# Reshaping a minibinder for a DUF1579 protein

The target is a DUF1579 domain-containing protein from Actinomycetota, possibly a single domain of it. The site spans several beta strands and their neighboring loops, mixing hydrophobic, polar and charged side chains.

Target sequence: MATEMTNPALAEVSFLVGDWEMTLARASFLPSKDDVVHGHVEFRPIEEGTLLAMRQGVEPPKPPAATWVIGRDESRDVYTVLYSDSRGVSRVYEMTLSNREWRIWRENLEFSQRFEATVSADHNEIMGRWEKCASDGAWEHDFNIAYTRESPNRAVR

Starting minibinder, 65 residues: MKRKEYTASQVFQILKEAAEEAGDPLAVIAFLLSNGFSDDDYRTLRFINKNGELKEVEYKLSDEQ

Predicted complex (target, then binder):
Amino acid sequence: MATEMTNPALAEVSFLVGDWEMTLARASFLPSKDDVVHGHVEFRPIEEGTLLAMRQGVEPPKPPAATWVIGRDESRDVYTVLYSDSRGVSRVYEMTLSNREWRIWRENLEFSQRFEATVSADHNEIMGRWEKCASDGAWEHDFNIAYTRESPNRAVR
Amino acid sequence: MKRKEYTASQVFQILKEAAEEAGDPLAVIAFLLSNGFSDDDYRTLRFINKNGELKEVEYKLSDEQ
Repeated sequence: MATEMTNPALAEVSFLVGDWEMTLARASFLPSKDDVVHGHVEFRPIEEGTLLAMRQGVEPPKPPAATWVIGRDESRDVYTVLYSDSRGVSRVYEMTLSNREWRIWRENLEFSQRFEATVSADHNEIMGRWEKCASDGAWEHDFNIAYTRESPNRAVR
Repeated sequence: MKRKEYTASQVFQILKEAAEEAGDPLAVIAFLLSNGFSDDDYRTLRFINKNGELKEVEYKLSDEQ
């Protein structure tokens, strides 16, 4: 497997490569709003460095373990995220990341989701939130999420 | 059709189209993460489409990006 990103179309997201601590808070699916869920995500190049994969694990009680594959057609300004998780759920999202603004979304007549986050200037912290929308069109808070880089100089684990 | 090398963007479009034909991205994700089998640097994705038919897509990344 490749150890570096090689696709210029993914240059703006290449900083994600590495290991991150993940923290979910204020989640609608947790018993208390004070509850916090800790997890880990790893972003790494795949397919000879042309795509970016993410693997997510969390400690129980938890949201499911998940996988993303991120790619982009260089003629478009939008990335595609292929998603699957340990429940057998699979989905396709659209994504942008530019000017330290990271957005992910999916629109579906029955159930829509969106994410927005701000990346710190040093690229070591990301603070964001997910929202959800049922068919009636009202967007609701789902959870807050933070990513903190574990070590900028450590090898990917 | 002639056997063809593809740019990174073209490979991703091939994989996206396979996910659409399959009705979800699961087979594509599993293939990419498994380091699937390679023959002469060609990679082959196999999936079941919405009609239950086995489909096969073959590609090789070009040296040019």

Every structure and outcome here is a computational prediction, not a measurement. Each step makes changes to the incumbent, the best binder so far, and is judged against it.

## Val28 to Pro, Ile29 to Val

Changing Val28 to Pro and Ile29 to Val is predicted to destabilize the complex severely, so the starting design stays. Both sit in the binder's second helix against the target's Leu82, with Ile29 also reaching Thr67, Val69, Tyr83 and Ser84. The variant cannot be placed reliably. Proline may distort the helix, while valine offers less packing surface.

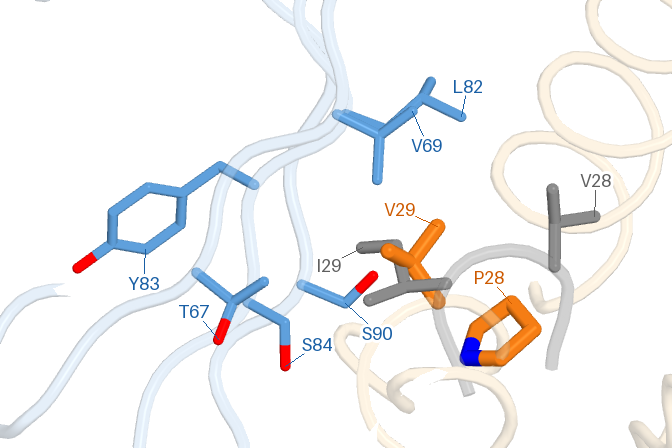
Val28 to Pro and Ile29 to Val near target Val69 and Leu82, with old side chains gray, new ones orange and target residues blue. Here and below, any dashes link polar atoms that lie close in one sampled model; the text follows the consensus of the predictions, so the two can differ.

## Arg43 to Met, Gln65 to Glu

Arg43 to Met with Gln65 to Glu brings a large predicted destabilization and is dropped. Arg43, in the binder's first strand, forms a salt bridge with target Glu47, while the terminal Gln65 has no steady partner. The new binding geometry is uncertain, but neutral methionine cannot keep that bridge.

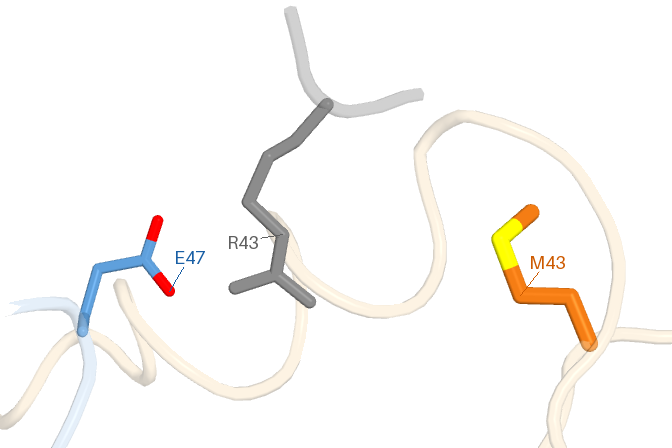
Arg43 to Met, overlaid on the earlier pose beside target Glu47.

## Asp24 to Asn, Pro25 to Val

Together, Asp24 to Asn and Pro25 to Val are predicted to stabilize the complex, making a new incumbent. At the start of the second helix, Val25 keeps proline's packing against target Leu82 and Ser90, gives up Arg91 and Val92, and adds a backbone hydrogen bond to Ser90. The binder's loop residue 24 now only grazes that serine, while Leu26 settles against it. Valine has the backbone NH that proline lacks, which may explain the gain.

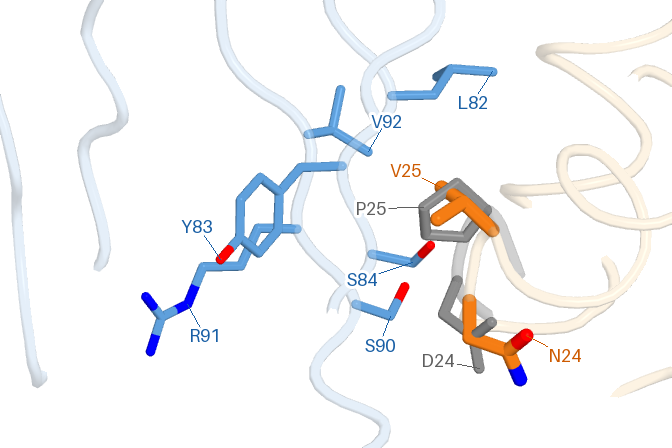
Pro25 to Val and Asp24 to Asn near target Leu82 and Ser90.

## Val25 to Ile, Asn35 to His

Predicted stability falls sharply with Val25 to Ile and Asn35 to His, and neither is kept. Val25 lies against target Leu82 and Ser90, whereas the binder's loop residue Asn35 has no lasting contact. Isoleucine may be too bulky, but no dependable pose emerges to show it.

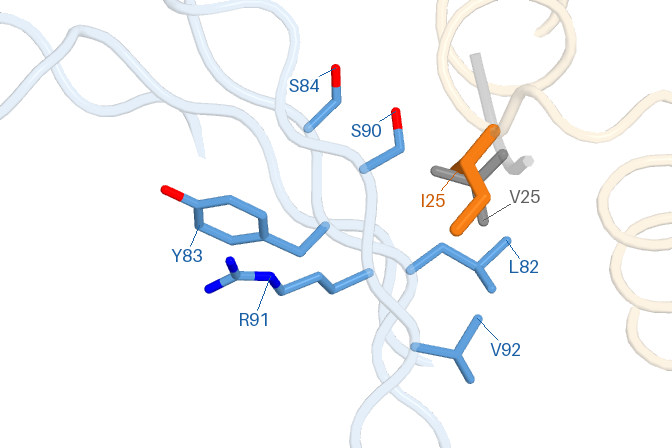
Val25 to Ile near target Leu82 and Ser90.

## Gly23 to Gln, Leu33 to Asp

Gly23 to Gln plus Leu33 to Asp is predicted to destabilize the complex greatly, so the incumbent holds. Loop position 23 has no steady contact either way. In the second helix, Asp33 trades light contact with target Ala53, Arg55 and Thr67 for a salt bridge to Arg55. Binder Val25 gains target Tyr83, but Leu26 and Ile29 lose packing, which the bridge may not repay.

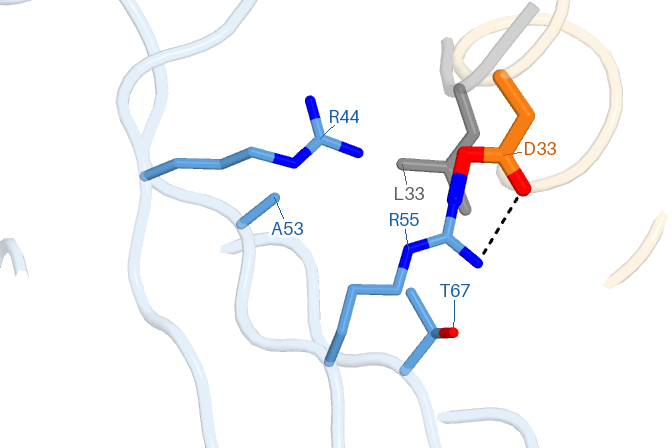
Leu33 to Asp near target Ala53, Arg55 and Thr67.

## Phe12 to Trp, Leu61 to Ala

Phe12 to Trp and Leu61 to Ala strongly destabilize the modelled complex and are discarded. From the first helix, Phe12 nestles against target Leu51, Gly71, Arg72 and Thr80. Leu61, in the binder's tail, covers target Glu47, Glu48 and Thr50. The variant finds no convincing position. Tryptophan may crowd one patch while alanine uncovers the other.

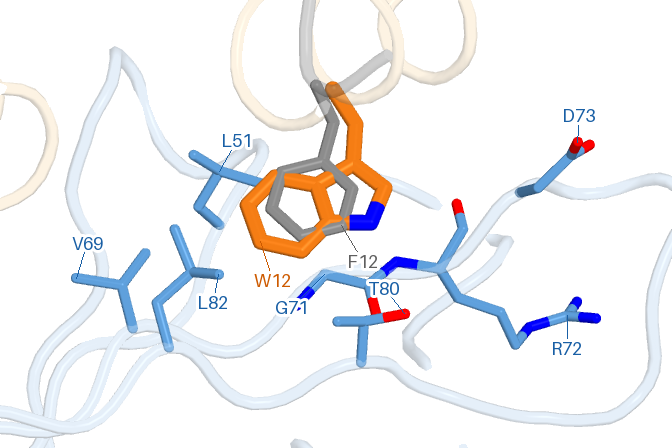
Phe12 to Trp near target Leu51, Gly71 and Thr80.

## Ile29 to Asp, Leu61 to Lys

With Ile29 to Asp and Leu61 to Lys, the complex is predicted to be far less stable, and the incumbent remains. The new contacts are unresolved, but both changes put charge where hydrocarbon was packed. Burying aspartate against target Leu82 would probably be costly, since it must shed water without gaining an opposite charge.

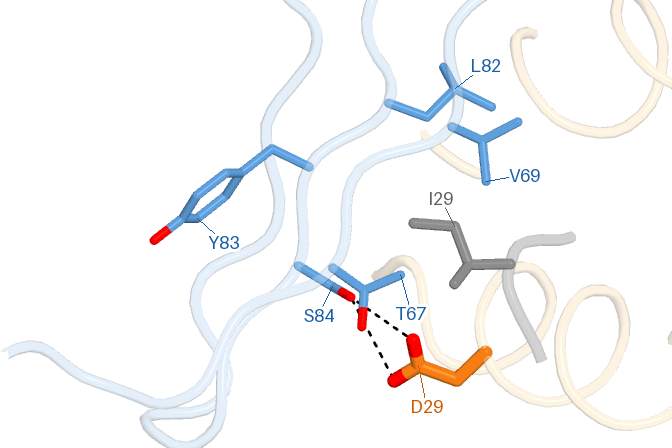
Ile29 to Asp near target Thr67, Val69 and Leu82.

## Phe12 to Asn, Leu61 to Lys

Phe12 to Asn alongside Leu61 to Lys is predicted to destabilize the complex heavily and is set aside. No trustworthy arrangement results. Small, polar asparagine seems a poor substitute for a ring against target Leu51 and Gly71, though losing the tail's leucine may also matter.

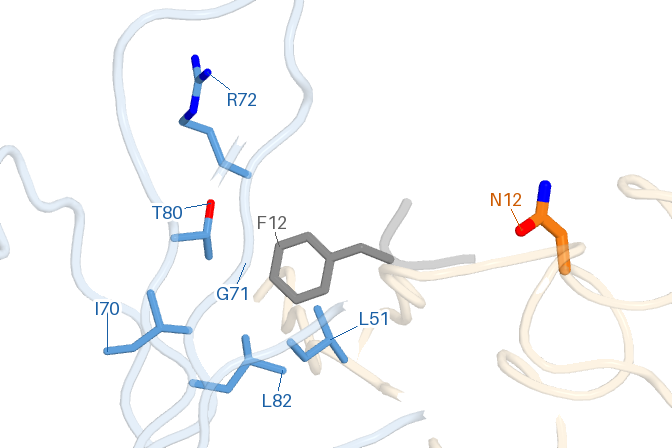
Phe12 to Asn, overlaid on the earlier pose near target Leu51 and Gly71.

## Ala27 to Pro, Asp41 to Gly

Ala27 to Pro and Asp41 to Gly are predicted to stabilize the complex, and both carry forward. Neither position steadily touches the target, before or after. Elsewhere, binder Val25 and Ile29 gain target Tyr83 and Val69 respectively, while binder Leu26 leaves target Ser90. The effect looks indirect: proline can suit a helix's first turn, and glycine may relax its loop.

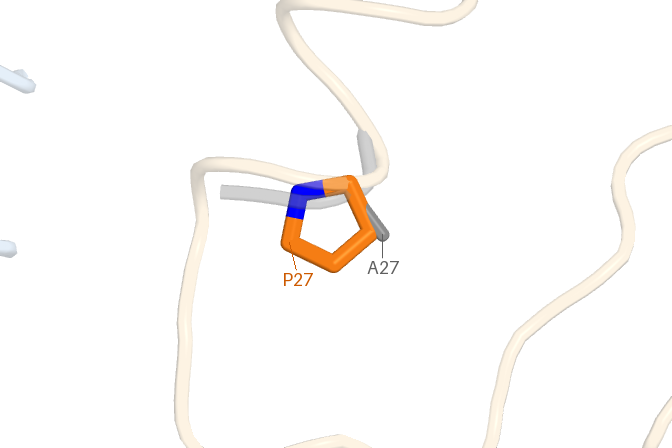
Ala27 to Pro, with no target residue close enough to draw.

## Phe37 to Leu, Tyr59 to His

A large predicted destabilization follows Phe37 to Leu and Tyr59 to His, leaving the incumbent in place. Tyr59, in the second strand, lies against target Glu47 and hydrogen bonds to it, whereas histidine only brushes it, perhaps for lack of reach. The binder's loop position 37 also loses its faint contacts, and its Ile29 slips off target Val69.

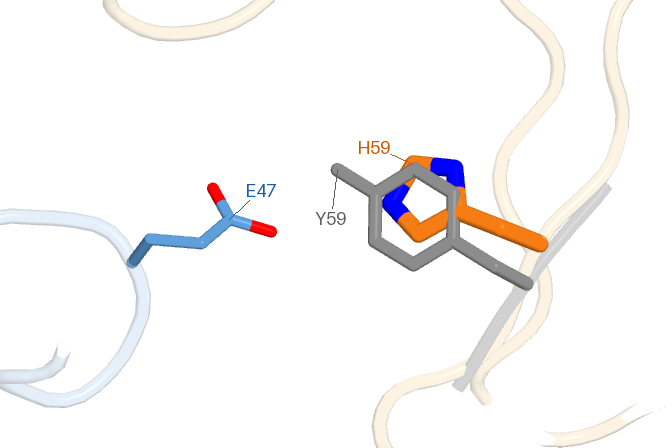
Tyr59 to His beside target Glu47.

## Ser9 to Arg, Leu32 to Phe

Ser9 to Arg with Leu32 to Phe is predicted to destabilize the complex badly and goes no further. Ser9, in the first helix, hydrogen bonds to target Asp73 and Glu74. Leu32, in the second, fits among target Ile46, Glu47, Leu51 and Val69. The variant's placement is unclear, and either larger side chain could be short of room.

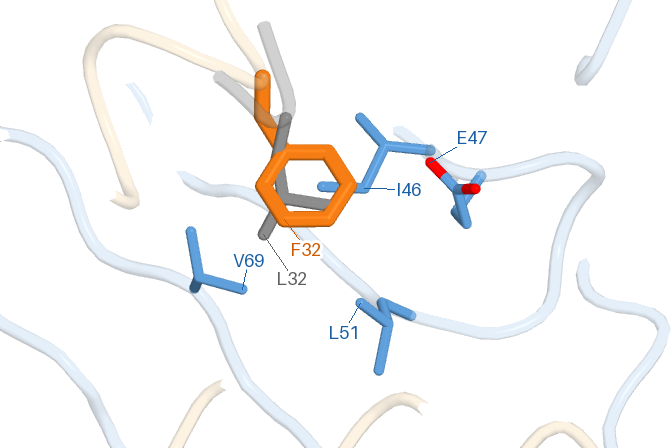
Leu32 to Phe near target Ile46, Leu51 and Val69.

## Ile29 to Leu, Leu61 to Ala

Ile29 to Leu and Leu61 to Ala leave the modelled complex much less stable, so neither survives. Leu29 retains target Val69, Leu82 and Ser84 but loses Thr67 and Tyr83, and the binder's Ala61 holds no steady contact. Thinner packing at both spots is the likely cause.

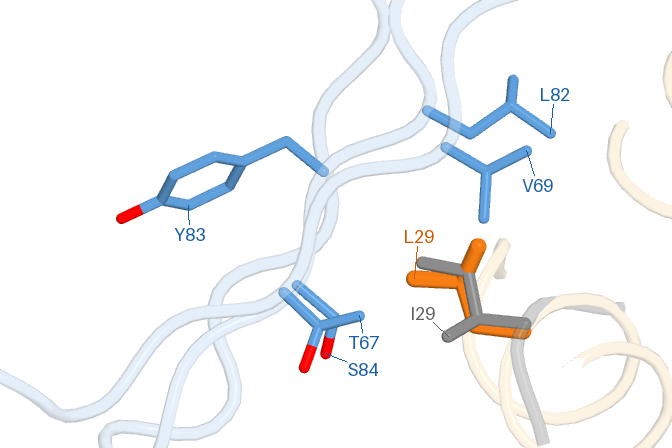
Ile29 to Leu near target Thr67, Leu82 and Tyr83.

## Val25 to Glu, Leu61 to Lys

The prediction for Val25 to Glu with Leu61 to Lys is a steep destabilization, and the incumbent stands. Valine rests on target Leu82, Tyr83 and Ser90, a patch with no positive charge to welcome glutamate. Without a reliable pose, that explanation is tentative, and lysine may share the blame.

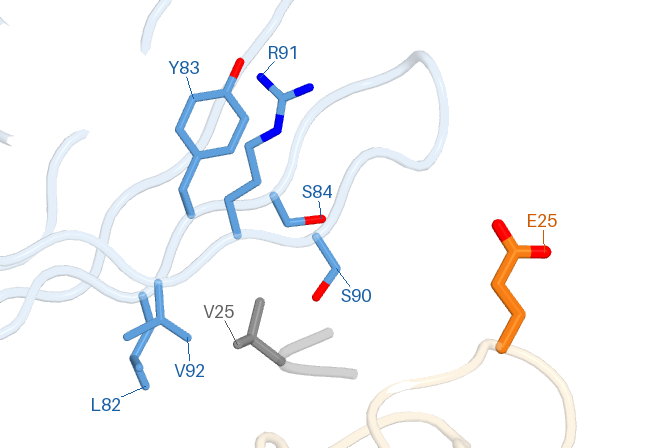
Val25 to Glu, overlaid on the earlier pose near target Leu82 and Ser90.

## Leu33 to Phe, Leu61 to Arg

Leu33 to Phe and Leu61 to Arg are predicted to stabilize the complex and join the incumbent. Phe33 presses against target Ala53, Arg55 and Thr67, which leucine only skimmed. The binder's Arg61 leaves target Glu47 and Glu48 to pack against and hydrogen bond with Thr6 and Thr50, including Thr6's backbone. Among other shifts, binder Ser9 gains a hydrogen bond to target Glu74's backbone. The ring plausibly fills spare space while arginine supplies several hydrogen bond donors, but their contributions cannot be separated.

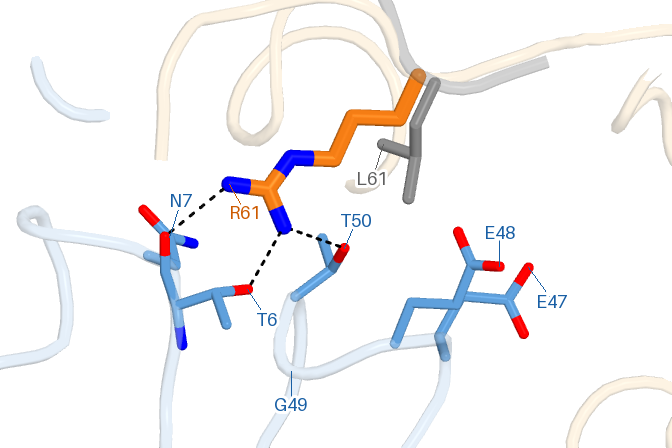
Leu61 to Arg near target Thr6 and Thr50.

## Phe33 to Leu, Arg61 to Gln

Phe33 to Leu and Arg61 to Gln are predicted to destabilize the complex sharply and are rejected. Leu33 returns to glancing contacts, and Gln61 loses the hydrogen bonds to target Thr6 and Thr50, hardly reaching Glu47 and Thr50. Both replacements appear too small to maintain the previous fit.

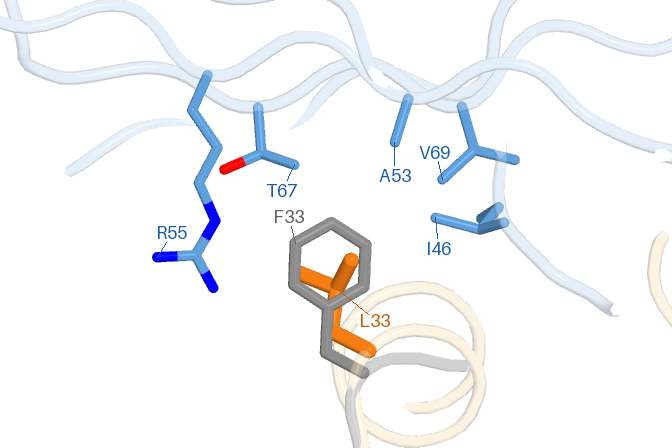
Phe33 to Leu near target Ala53, Arg55 and Thr67.

## Lys16 to Asn, Tyr59 to His

Lys16 to Asn with Tyr59 to His greatly destabilizes the predicted complex, so the incumbent is unchanged. Lys16, in the first helix, leans on target Thr80 near the like-charged Arg76. The variant has no well-defined pose. Any relief from repulsion may be outweighed by losing that packing or tyrosine's hydrogen bond to target Glu47.

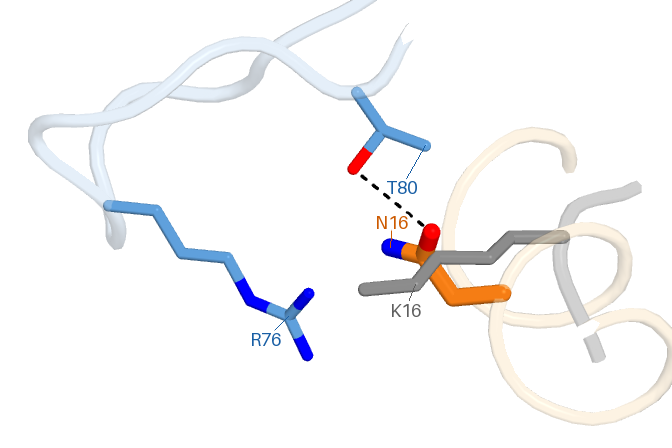
Lys16 to Asn near target Arg76 and Thr80.

## Phe12 to Leu, Phe37 to Leu

Predicted stability drops a long way with Phe12 to Leu and Phe37 to Leu, and both rings stay. Leu12 keeps target Gly71 and Arg72 but misses Leu51 and Thr80, while binder Leu37 lets go of target Glu48. Contacts gained elsewhere apparently cannot replace the broad aromatic surfaces.

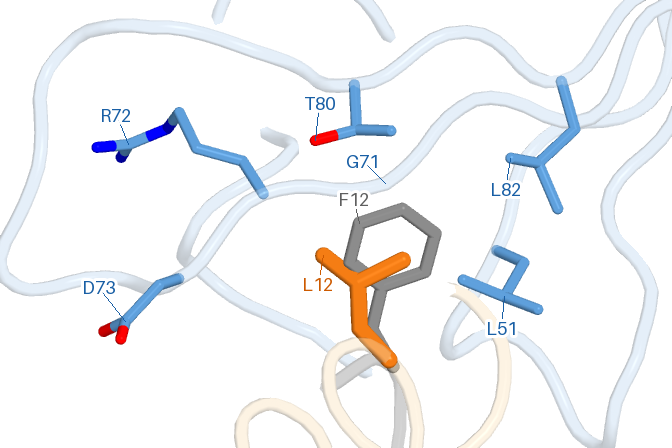
Phe12 to Leu near target Leu51, Gly71, Arg72 and Thr80.

## Phe33 to Glu, Gln65 to Asn

Phe33 to Glu and Gln65 to Asn are predicted to destabilize the complex and are not adopted. Glu33 loses target Ala53 and only grazes Arg55 and Thr67, while the binder's last residue brushes target Thr6 either way. Lost ring packing seems the likelier cause.

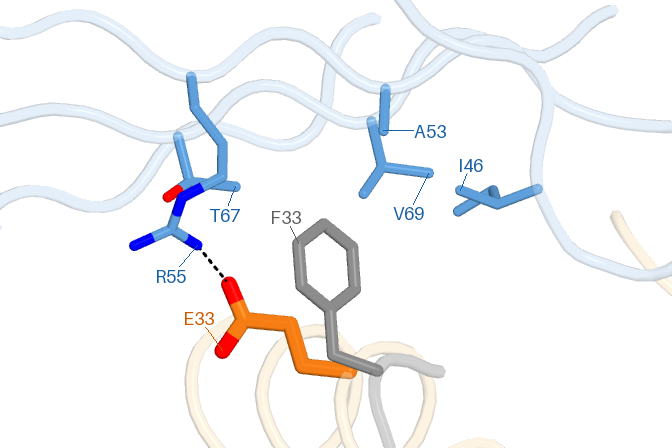
Phe33 to Glu near target Ala53, Arg55 and Thr67.

## The resulting design

The best design combines Asp24 to Asn, Pro25 to Val, Ala27 to Pro, Leu33 to Phe, Asp41 to Gly and Leu61 to Arg. It is predicted to form a far more stable complex than the starting design, with a confidently modelled interface.

Final sequence: MKRKEYTASQVFQILKEAAEEAGNVLPVIAFLFSNGFSDDGYRTLRFINKNGELKEVEYKRSDEQ

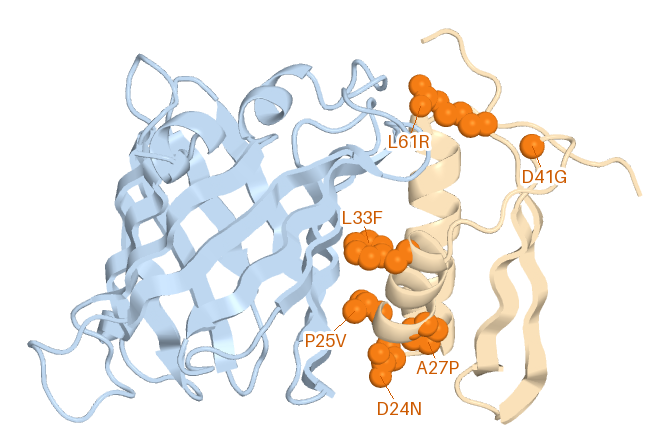
The final complex, with the target pale blue, the binder pale orange and changed side chains as orange spheres.

## What this target wants

Because changes come in pairs, preferences at single positions are inferences. The predictions favor a closely fitted hydrophobic face on the binder: Phe12 against target Leu51 and Gly71, branched Val25 and Ile29 around target Leu82, Leu32 beside target Val69, and Phe33 over target Ala53, Arg55 and Thr67.

Around that face, they favor specific polar partners: the binder's Arg43 and Tyr59 for target Glu47, its Arg61 for target Thr6 and Thr50, its small Ser9 for target Glu74, and its Val25 backbone for target Ser90. They also favor keeping the binder's Lys16 and Phe37, with Pro27 and Gly41 away from the interface.

The predictions disfavor acidic side chains at binder positions 25, 29 and 33, proline at 28, extra bulk at 9, 12, 25 and 32, and smaller replacements for the aromatic rings or for Arg61.